Designing a nanobody against a DUF2750 domain-containing protein

The target, a DUF2750 domain-containing protein from Succinivibrionaceae: MYELTDKEHDAVLQLNDEYREAHFKQKAQSQQGLYILLGEEGPFMLSDLEEDENQEKSTVLPVWCHEKYAQDYAEMNNLSDVKPQFITAKAWNEYWVKALEEAKVLLGFMPFNDSFNVGDTRSLIINCNNN

The starting nanobody, numbered sequentially along its chain: QVQLQESGGGLVQAGGSLRLSCAASGSGFNFFSMGWYRQAPGKLRELVAAIIGRDNKLYADSVKGRFTISRDNAKNTVYLQMNSLKAEDTAVYYCNAVLPSPELMPRYWGQGTQVTVSS

The predicted pose of the binder on its target:
Amino acid sequence: MYELTDKEHDAVLQLNDEYREAHFKQKAQSQQGLYILLGEEGPFMLSDLEEDENQEKSTVLPVWCHEKYAQDYAEMNNLSDVKPQFITAKAWNEYWVKALEEAKVLLGFMPFNDSFNVGDTRSLIINCNNN
Amino acid sequence: QVQLQESGGGLVQAGGSLRLSCAASGSGFNFFSMGWYRQAPGKLRELVAAIIGRDNKLYADSVKGRFTISRDNAKNTVYLQMNSLKAEDTAVYYCNAVLPSPELMPRYWGQGTQVTVSS
Repeated sequence: MYELTDKEHDAVLQLNDEYREAHFKQKAQSQQGLYILLGEEGPFMLSDLEEDENQEKSTVLPVWCHEKYAQDYAEMNNLSDVKPQFITAKAWNEYWVKALEEAKVLLGFMPFNDSFNVGDTRSLIINCNNN
Repeated sequence: QVQLQESGGGLVQAGGSLRLSCAASGSGFNFFSMGWYRQAPGKLRELVAAIIGRDNKLYADSVKGRFTISRDNAKNTVYLQMNSLKAEDTAVYYCNAVLPSPELMPRYWGQGTQVTVSS
């Protein structure tokens, strides 16, 4: 976990989706963990229900590199029953990735203004010995 | 510490319907996932349907459009409405729950309930 200044916070939220994803991955690696929104009804997830011929639906777990971004998202979206929860790199790699893969859940990196990049859950394995 | 009790299995004619119930005790309704797997003789256990997080639903391709998963938070119970049943739906159906934990994700299984679809 790291200290987030107002200046950094505002600068990160001006990044496009690709740069916010890259920033997230760098911070998650260096701090050995990430944040989700968790409440008494389980993790908050997005449901991408497209009105198209296939009616395909994607379930997305939003992830953040700092609790402030996650809390901002919850407040902006009127989610009063969830709060930021830190997940260690160890728990992520050993338990969460497998569970998310089995549930066909994708990751949404640093959502802001209804925009974010989506990735495969296996694309975010935080190396405990990686320098 | 979480116990899952299935009910609603039985013998049904092809084209018929059944409703399975799974009541959870020993925990609140904060599961990462809760739902149903099935296992036919000589086959691997496969996912049938699950509620992921708060209200996202996942279905196996073989049951889409025929099965509906739902939950009642007040009763800590998940339901599987199975319509248009086919012989290939014959299996033991197991309730499954996964708890979201910052440090590990414990998994719980019910005892199973037999569903038999006759032609």

Nothing was measured at the bench; all structures and effects on binding were computed predictions.

1. The binder variant with isoleucine 52 to tyrosine and methionine 105 to leucine was predicted to lose affinity. In CDR2, Ile52 had rested against target Met45 and Ala103, whereas tyrosine only grazed target Glu102. In CDR3, Met105 had covered target Tyr95, Trp96 and Ala99, but leucine made no lasting contact. Either loss of nonpolar packing could have been responsible. The starting nanobody remained the parent, the best design so far.

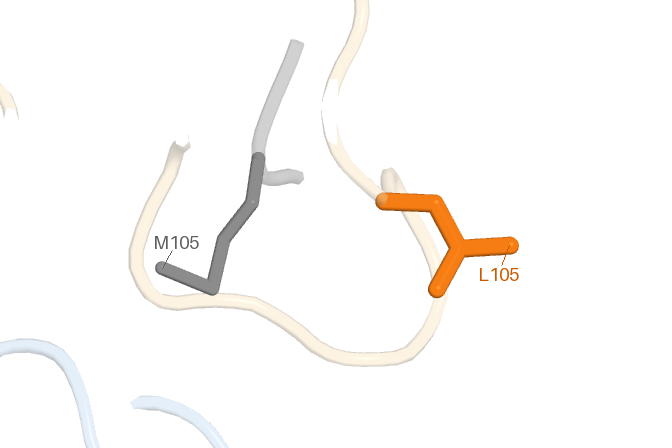
Methionine 105 to leucine, with the old binder overlaid on the new pose, the old side chain gray and the new orange; target residues, elsewhere blue, were too distant to draw. These views use one predicted model apiece and draw its polar contacts as dashes; the text goes by what most predictions agree on, which may be fewer bonds.

2. Incorporating glycine 53 to glutamine, proline 100 to arginine and methionine 105 to tryptophan sharply reduced predicted affinity. The binder could not be placed reliably, so its new contacts were unknown. In the parent, Gly53 of CDR2 lay beside target Pro43, while Pro100 and Met105 of CDR3 both met target Trp96. Larger side chains may have crowded these sites.

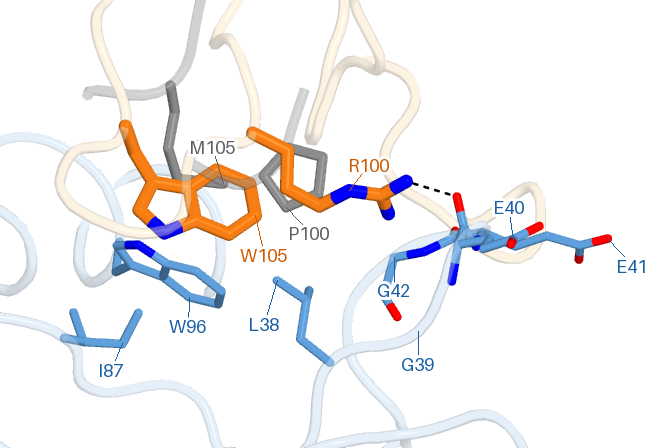
Methionine 105 to tryptophan and proline 100 to arginine, with target Leu38, Ile87 and Trp96.

3. Introduced into CDR2, isoleucine 52 to lysine and arginine 54 to phenylalanine severely compromised computed affinity. No dependable binding arrangement emerged. Lysine put a charge where the binder had touched nonpolar target Met45 and Ala103, and phenylalanine could not reproduce arginine's salt bridges to target Glu41 and Asp81. Either mismatch might have caused the loss.

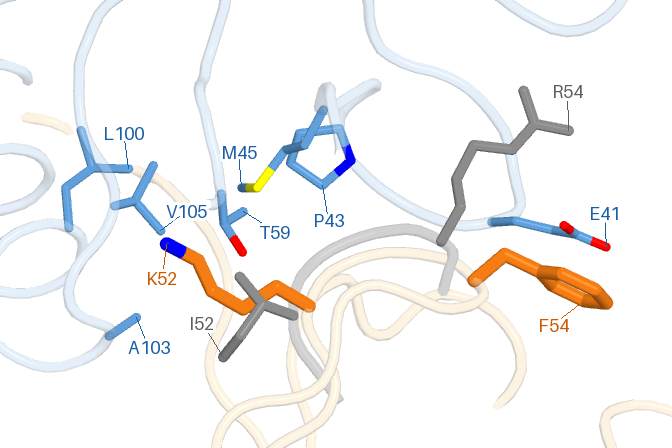
Arginine 54 to phenylalanine and isoleucine 52 to lysine, overlaid on the parent's pose, with target Glu41, Met45 and Ala103.

4. Given phenylalanine 32 to tyrosine, the nanobody was expected to bind far worse. Its position on the target became uncertain. In CDR1, Phe32 had nestled among target Met45, Trp96, Ala99, Leu100 and Ala103. Tyrosine added only a hydroxyl, which suggested that this hydrophobic pocket lacked the room or the hydrogen-bond partner to accept one.

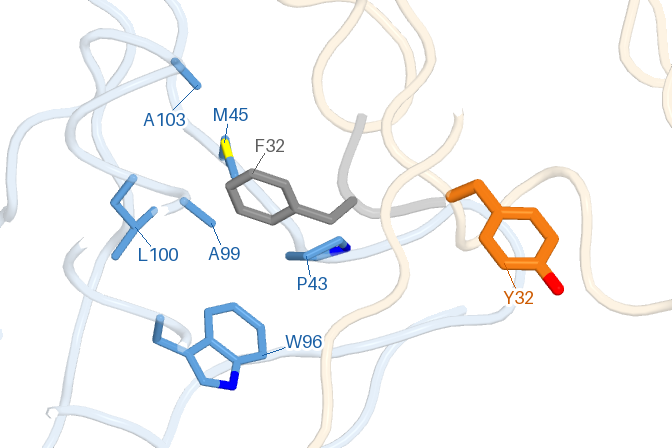
Phenylalanine 32 to tyrosine, overlaid on the parent's pose, with target Met45, Trp96, Ala99, Leu100 and Ala103.

5. The variant with phenylalanine 29 to asparagine and leucine 58 to glutamine was predicted to keep roughly the parent's affinity. In CDR1, position 29 went from brushing target Glu40 to lying against target Glu41. In CDR2, position 58 traded packing with target Ala103 and Lys104 for a hydrogen bond to that alanine's backbone. The polar replacements seemed tolerated together, but neither was kept.

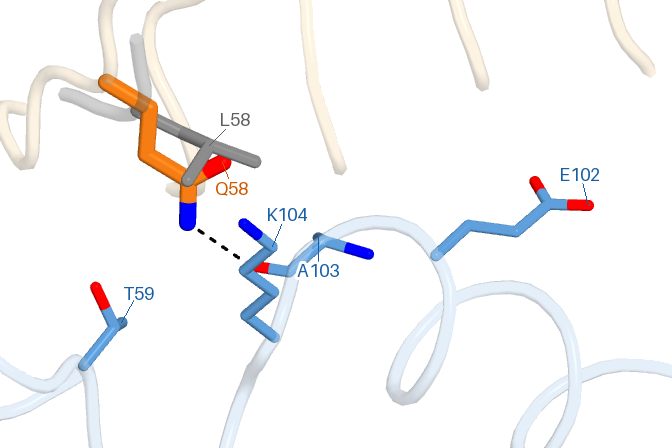
Leucine 58 to glutamine, with target Thr59, Glu102, Ala103 and Lys104.

6. Incorporating leucine 104 to lysine boosted predicted affinity. Both side chains at this CDR3 position leaned on target Tyr95, so the contacts did not explain the gain. Lysine's methylene chain may have preserved the packing while its charge suited a target that is acidic overall. This design became the parent.

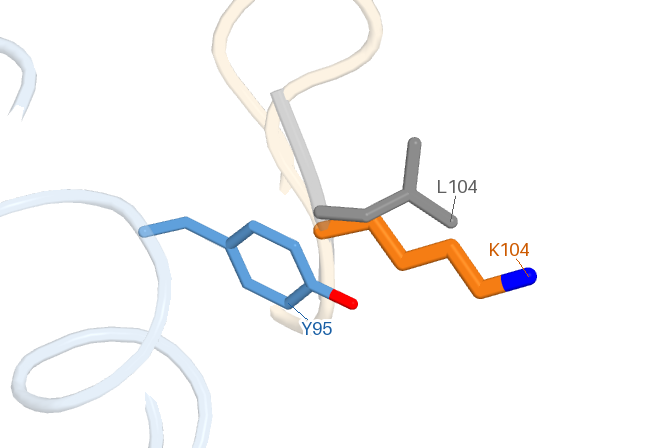
Leucine 104 to lysine, with target Tyr95.

7. Introduced together, asparagine 30 to isoleucine, asparagine 56 to serine and proline 100 to tyrosine improved modelled affinity. In CDR1, position 30 moved from target Glu40 to Leu38, a natural partner for isoleucine. In CDR2, Ser56 stayed against target Thr59 but lacked asparagine's hydrogen bond to target Ser47. In CDR3, Tyr100 kept target Leu38 and Trp96, left Pro43 and hydrogen-bonded to Gln85. Binder Arg54 gained packing with target Pro43 and Phe44 and a backbone-to-backbone hydrogen bond with that proline, while binder Ser101 lost its backbone bond to target Trp96. No swap could be credited alone, and all three entered the new parent.

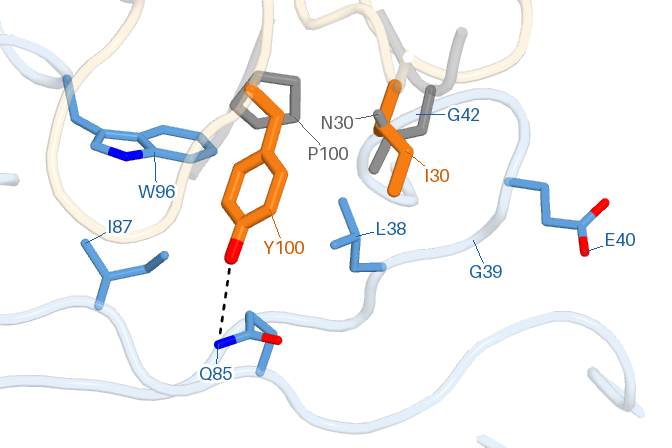
Proline 100 to tyrosine and asparagine 30 to isoleucine, with target Leu38, Glu40, Gln85 and Trp96.

8. With glycine 53 to phenylalanine, the nanobody was expected to bind much more weakly. Glycine had skimmed the target loop at Glu41, Gly42 and Pro43, and the new ring pressed against it. Despite some added contacts elsewhere, binder Ile30, Phe32 and Ile52 lost target Leu38, Trp96 and Met45, respectively. The ring probably wedged the binder away from its hydrophobic partners.

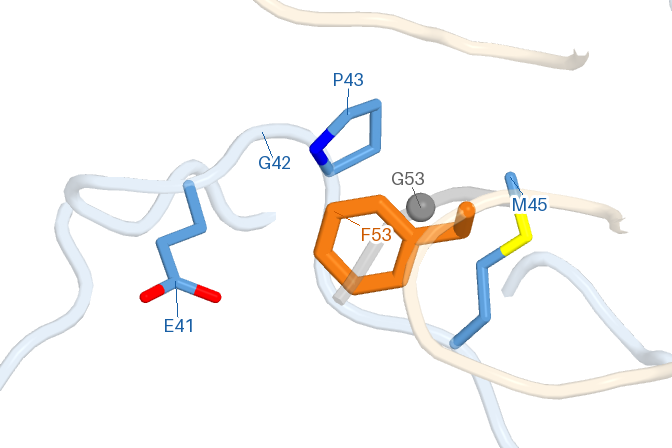
Glycine 53 to phenylalanine, with target Glu41, Gly42, Pro43 and Met45.

9. The variant with isoleucine 52 to leucine, glycine 53 to aspartate and lysine 104 to arginine was predicted to lose much of its affinity. Binder Leu52 kept target Ala103 but not Met45, and binder Arg104 still met target Tyr95. The aspartate sat near target Glu41, where like charges may have repelled. Binder Ile30 and Phe32 again lost target Leu38 and Trp96, a pattern that implicated position 53 without isolating it.

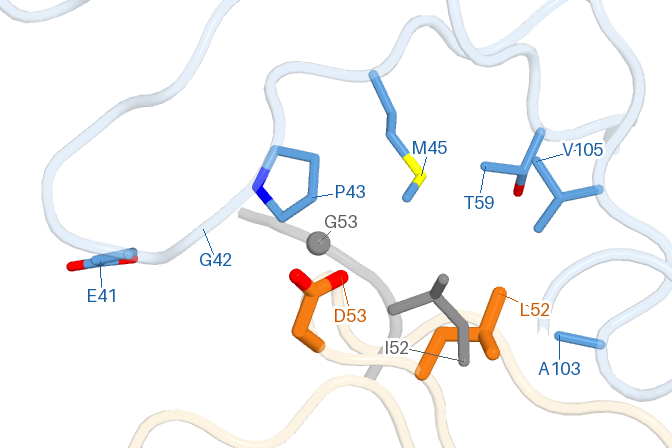
Isoleucine 52 to leucine and glycine 53 to aspartate, with target Glu41, Pro43, Met45 and Ala103.

10. Incorporating glutamate 103 to leucine and methionine 105 to arginine greatly reduced computed affinity. The complex could not be modelled with confidence. In CDR3, Glu103 had made only glancing contact with target Ala91 and Tyr95. The likelier cause was therefore arginine's charge, placed where methionine had covered target Tyr95, Trp96 and Ala99, although the swaps were not tested separately.

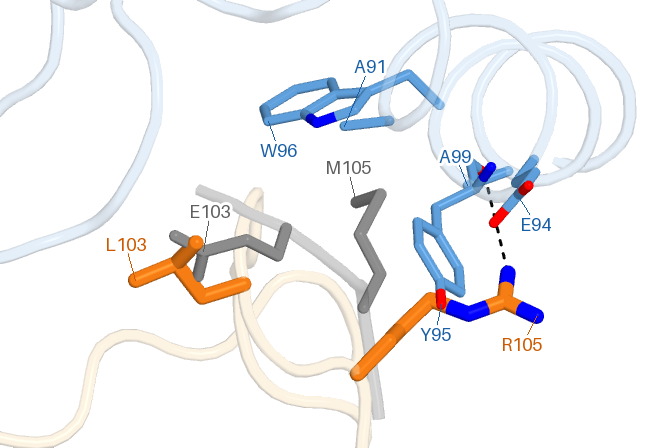
Methionine 105 to arginine and glutamate 103 to leucine, with target Ala91, Tyr95, Trp96 and Ala99.

11. Introduced into the binder, isoleucine 30 to leucine and isoleucine 52 to tyrosine badly compromised predicted affinity. Leucine still reached target Leu38, while tyrosine held target Ala103 but not Met45. Binder Phe32 lost target Ala103, and binder Arg54 lost its backbone bond with target Pro43. Gains such as a salt bridge from framework Arg71 to target Glu41 did not compensate. As in design 1, tyrosine may have been too bulky.

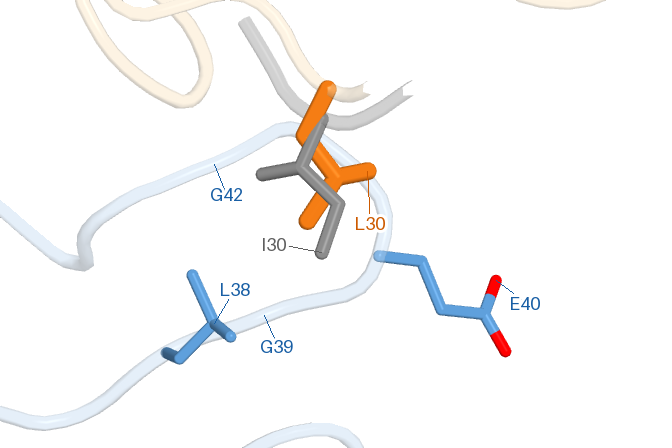
Isoleucine 30 to leucine, with target Leu38, Gly39, Glu40 and Gly42.

12. Given glutamate 103 to aspartate, the nanobody was expected to bind about as well as the parent. Both acids only brushed target Ala91 and Tyr95, so shortening this peripheral side chain apparently mattered little, even though binder Arg54 lost its packing with target Pro43. The swap was not kept.

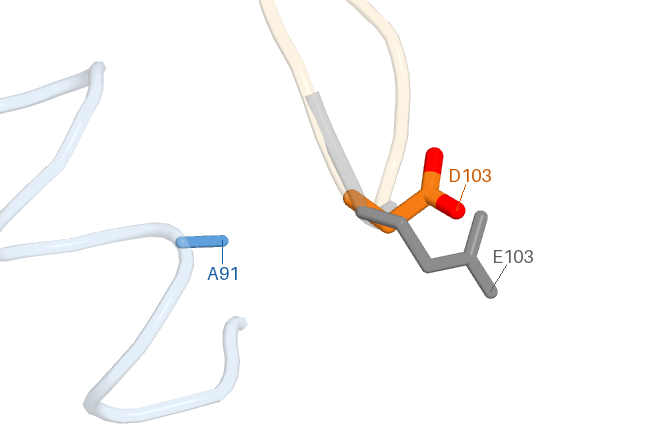
Glutamate 103 to aspartate, with target Ala91.

13. The variant with phenylalanine 31 to glutamine, phenylalanine 32 to leucine and glutamate 103 to glutamine suffered a large predicted loss of affinity. Binder positions 31 and 103 stayed at the fringe of the interface. Binder Leu32, however, met only target Pro43, giving up the pocket that phenylalanine had filled, and binder Met105 lost target Ala99. The vacated pocket was the most plausible cause, though not an isolated one.

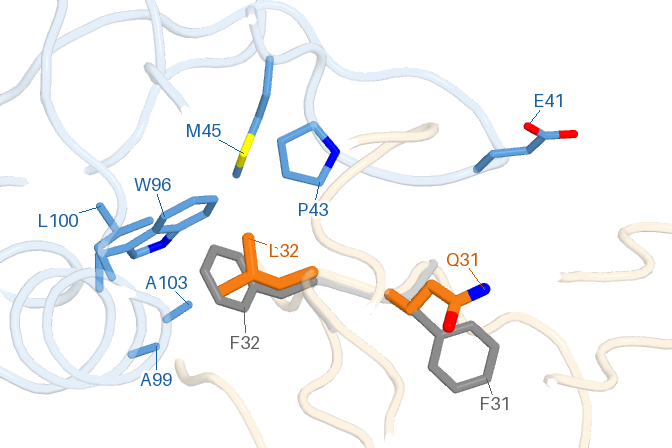
Phenylalanine 32 to leucine and phenylalanine 31 to glutamine, with target Pro43, Met45, Trp96 and Leu100.

14. Incorporating serine 56 to threonine and lysine 104 to valine reduced modelled affinity. The new side chains kept their predecessors' partners, target Thr59 and Tyr95, and binder Arg54 lost packing with target Pro43. That loss had been harmless in design 12, so the contacts explained little. Removing lysine may have undone the gain of design 6.

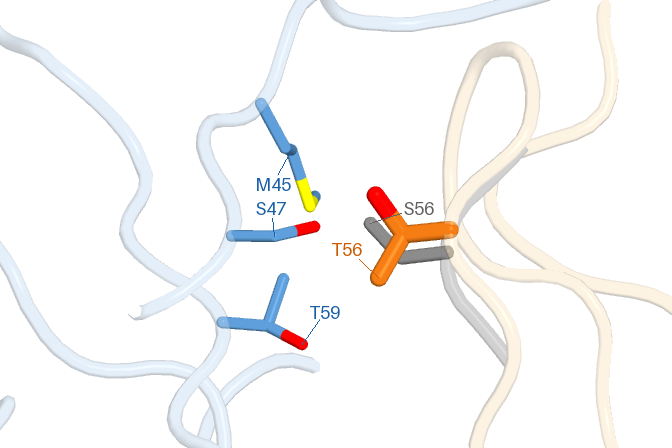
Serine 56 to threonine, with target Met45, Ser47 and Thr59.

15. Introduced together, isoleucine 30 to valine and methionine 105 to glutamine left computed affinity far lower. The shorter valine no longer reached target Leu38, and the polar glutamine kept target Tyr95 and Trp96 but not Ala99. Binder Phe32 and Arg54 also shed contacts. Both swaps plausibly thinned the hydrophobic packing, and design 7 remained the parent.

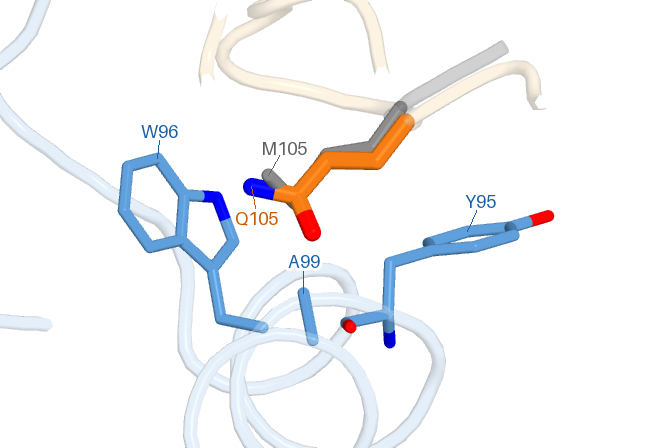
Methionine 105 to glutamine, with target Tyr95, Trp96 and Ala99.

16. With aspartate 55 to asparagine and serine 56 to glycine, the nanobody was expected to bind better. In CDR2, Asp55 had lacked a stable partner, whereas Asn55 lay against target Met45 and hydrogen-bonded to its backbone. Binder Gly56 only grazed target Thr59, and binder Phe32 and Ile52 gave up target Met45. The amide, unlike aspartate, could donate a hydrogen bond, and glycine may have let the loop settle closer. Both swaps entered the new parent.

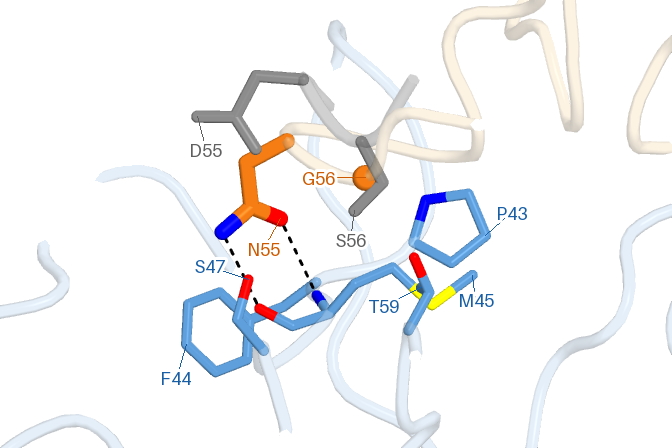
Serine 56 to glycine and aspartate 55 to asparagine, with target Phe44, Met45, Ser47 and Thr59.

17. The glycine 56 to aspartate variant was predicted to lose a great deal of affinity. Aspartate gained a hydrogen bond to target Ser47 and firmer contact with Thr59. Yet binder Arg54 and Asn55 lost their bonds to the backbone of target Pro43 and Met45, and binder Ile30 left target Leu38. The side chain seemingly won its local contacts by pulling CDR2 out of alignment.

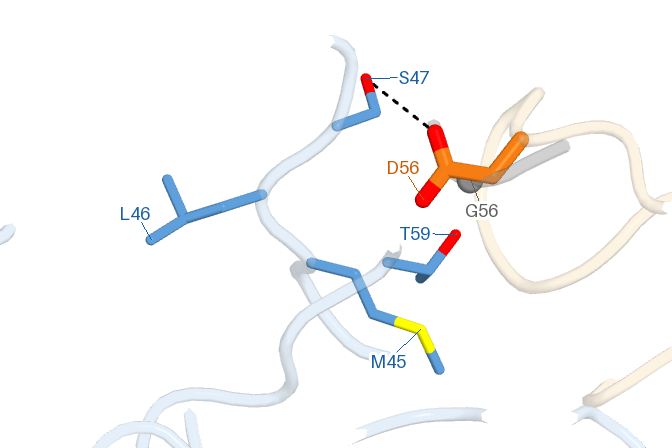
Glycine 56 to aspartate, with target Met45, Leu46, Ser47 and Thr59.

18. Incorporating asparagine 55 to glycine reduced predicted affinity. Both the packing against target Met45 and the hydrogen bond to its backbone disappeared, and a new contact between binder Arg54 and target Val82 did not make up for them. This single swap suggested that the asparagine contributed in its own right.

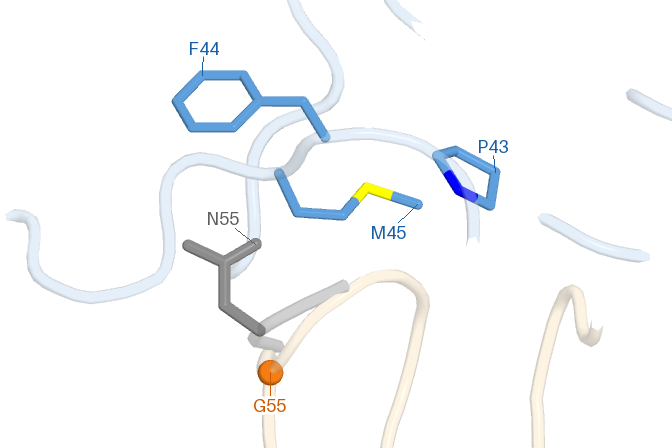
Asparagine 55 to glycine, with target Pro43, Phe44 and Met45.

Design 16 was the best overall, with a confidently modelled interface and far better predicted binding than the start. It carried asparagine 30 to isoleucine, aspartate 55 to asparagine, asparagine 56 to glycine (by way of serine), proline 100 to tyrosine and leucine 104 to lysine.

Its sequence: QVQLQESGGGLVQAGGSLRLSCAASGSGFIFFSMGWYRQAPGKLRELVAAIIGRNGKLYADSVKGRFTISRDNAKNTVYLQMNSLKAEDTAVYYCNAVLYSPEKMPRYWGQGTQVTVSS

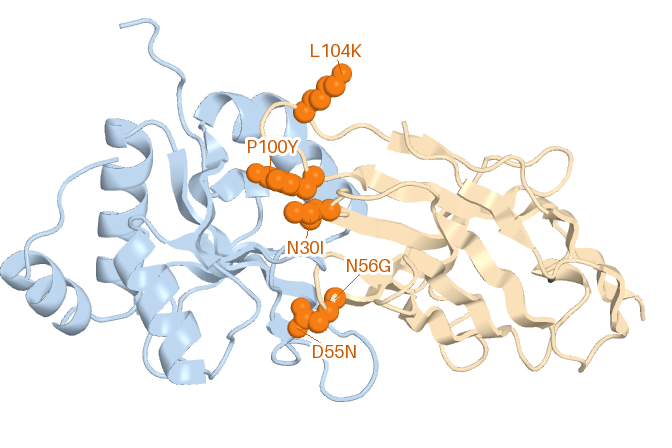
The whole final complex, with the target pale blue, the binder pale orange and the side chains that differ from the start as orange spheres.

Against this target, the predictions favored close nonpolar packing on the helical surface from Tyr95 to Ala103. That meant phenylalanine at binder position 32, methionine at 105 and isoleucine at 52, with lysine at 104 alongside target Tyr95. Binder Ile30 and Tyr100, which arrived together, covered target Leu38.

Along target Pro43 to Met45, the predictions favored a CDR2 that hydrogen-bonded to the backbone, with arginine at 54, asparagine at 55 and glycines at 53 and 56. In the final model, binder Arg54, Lys64 and Arg107 also formed salt bridges with target Asp81, Glu56 and Glu102, respectively, though none was tested alone.

The clearest things to avoid in the binder were a hydroxyl on the ring at 32, bulk at 53, aspartate at 56 and removal of the side chain at 55. Combined swaps also argued, less firmly, against replacing its Ile52 or Met105. Added contacts did not raise predicted affinity when they came at the cost of Phe32's hold on target Trp96 or Ala103, or of the hydrogen bonds to the target's backbone.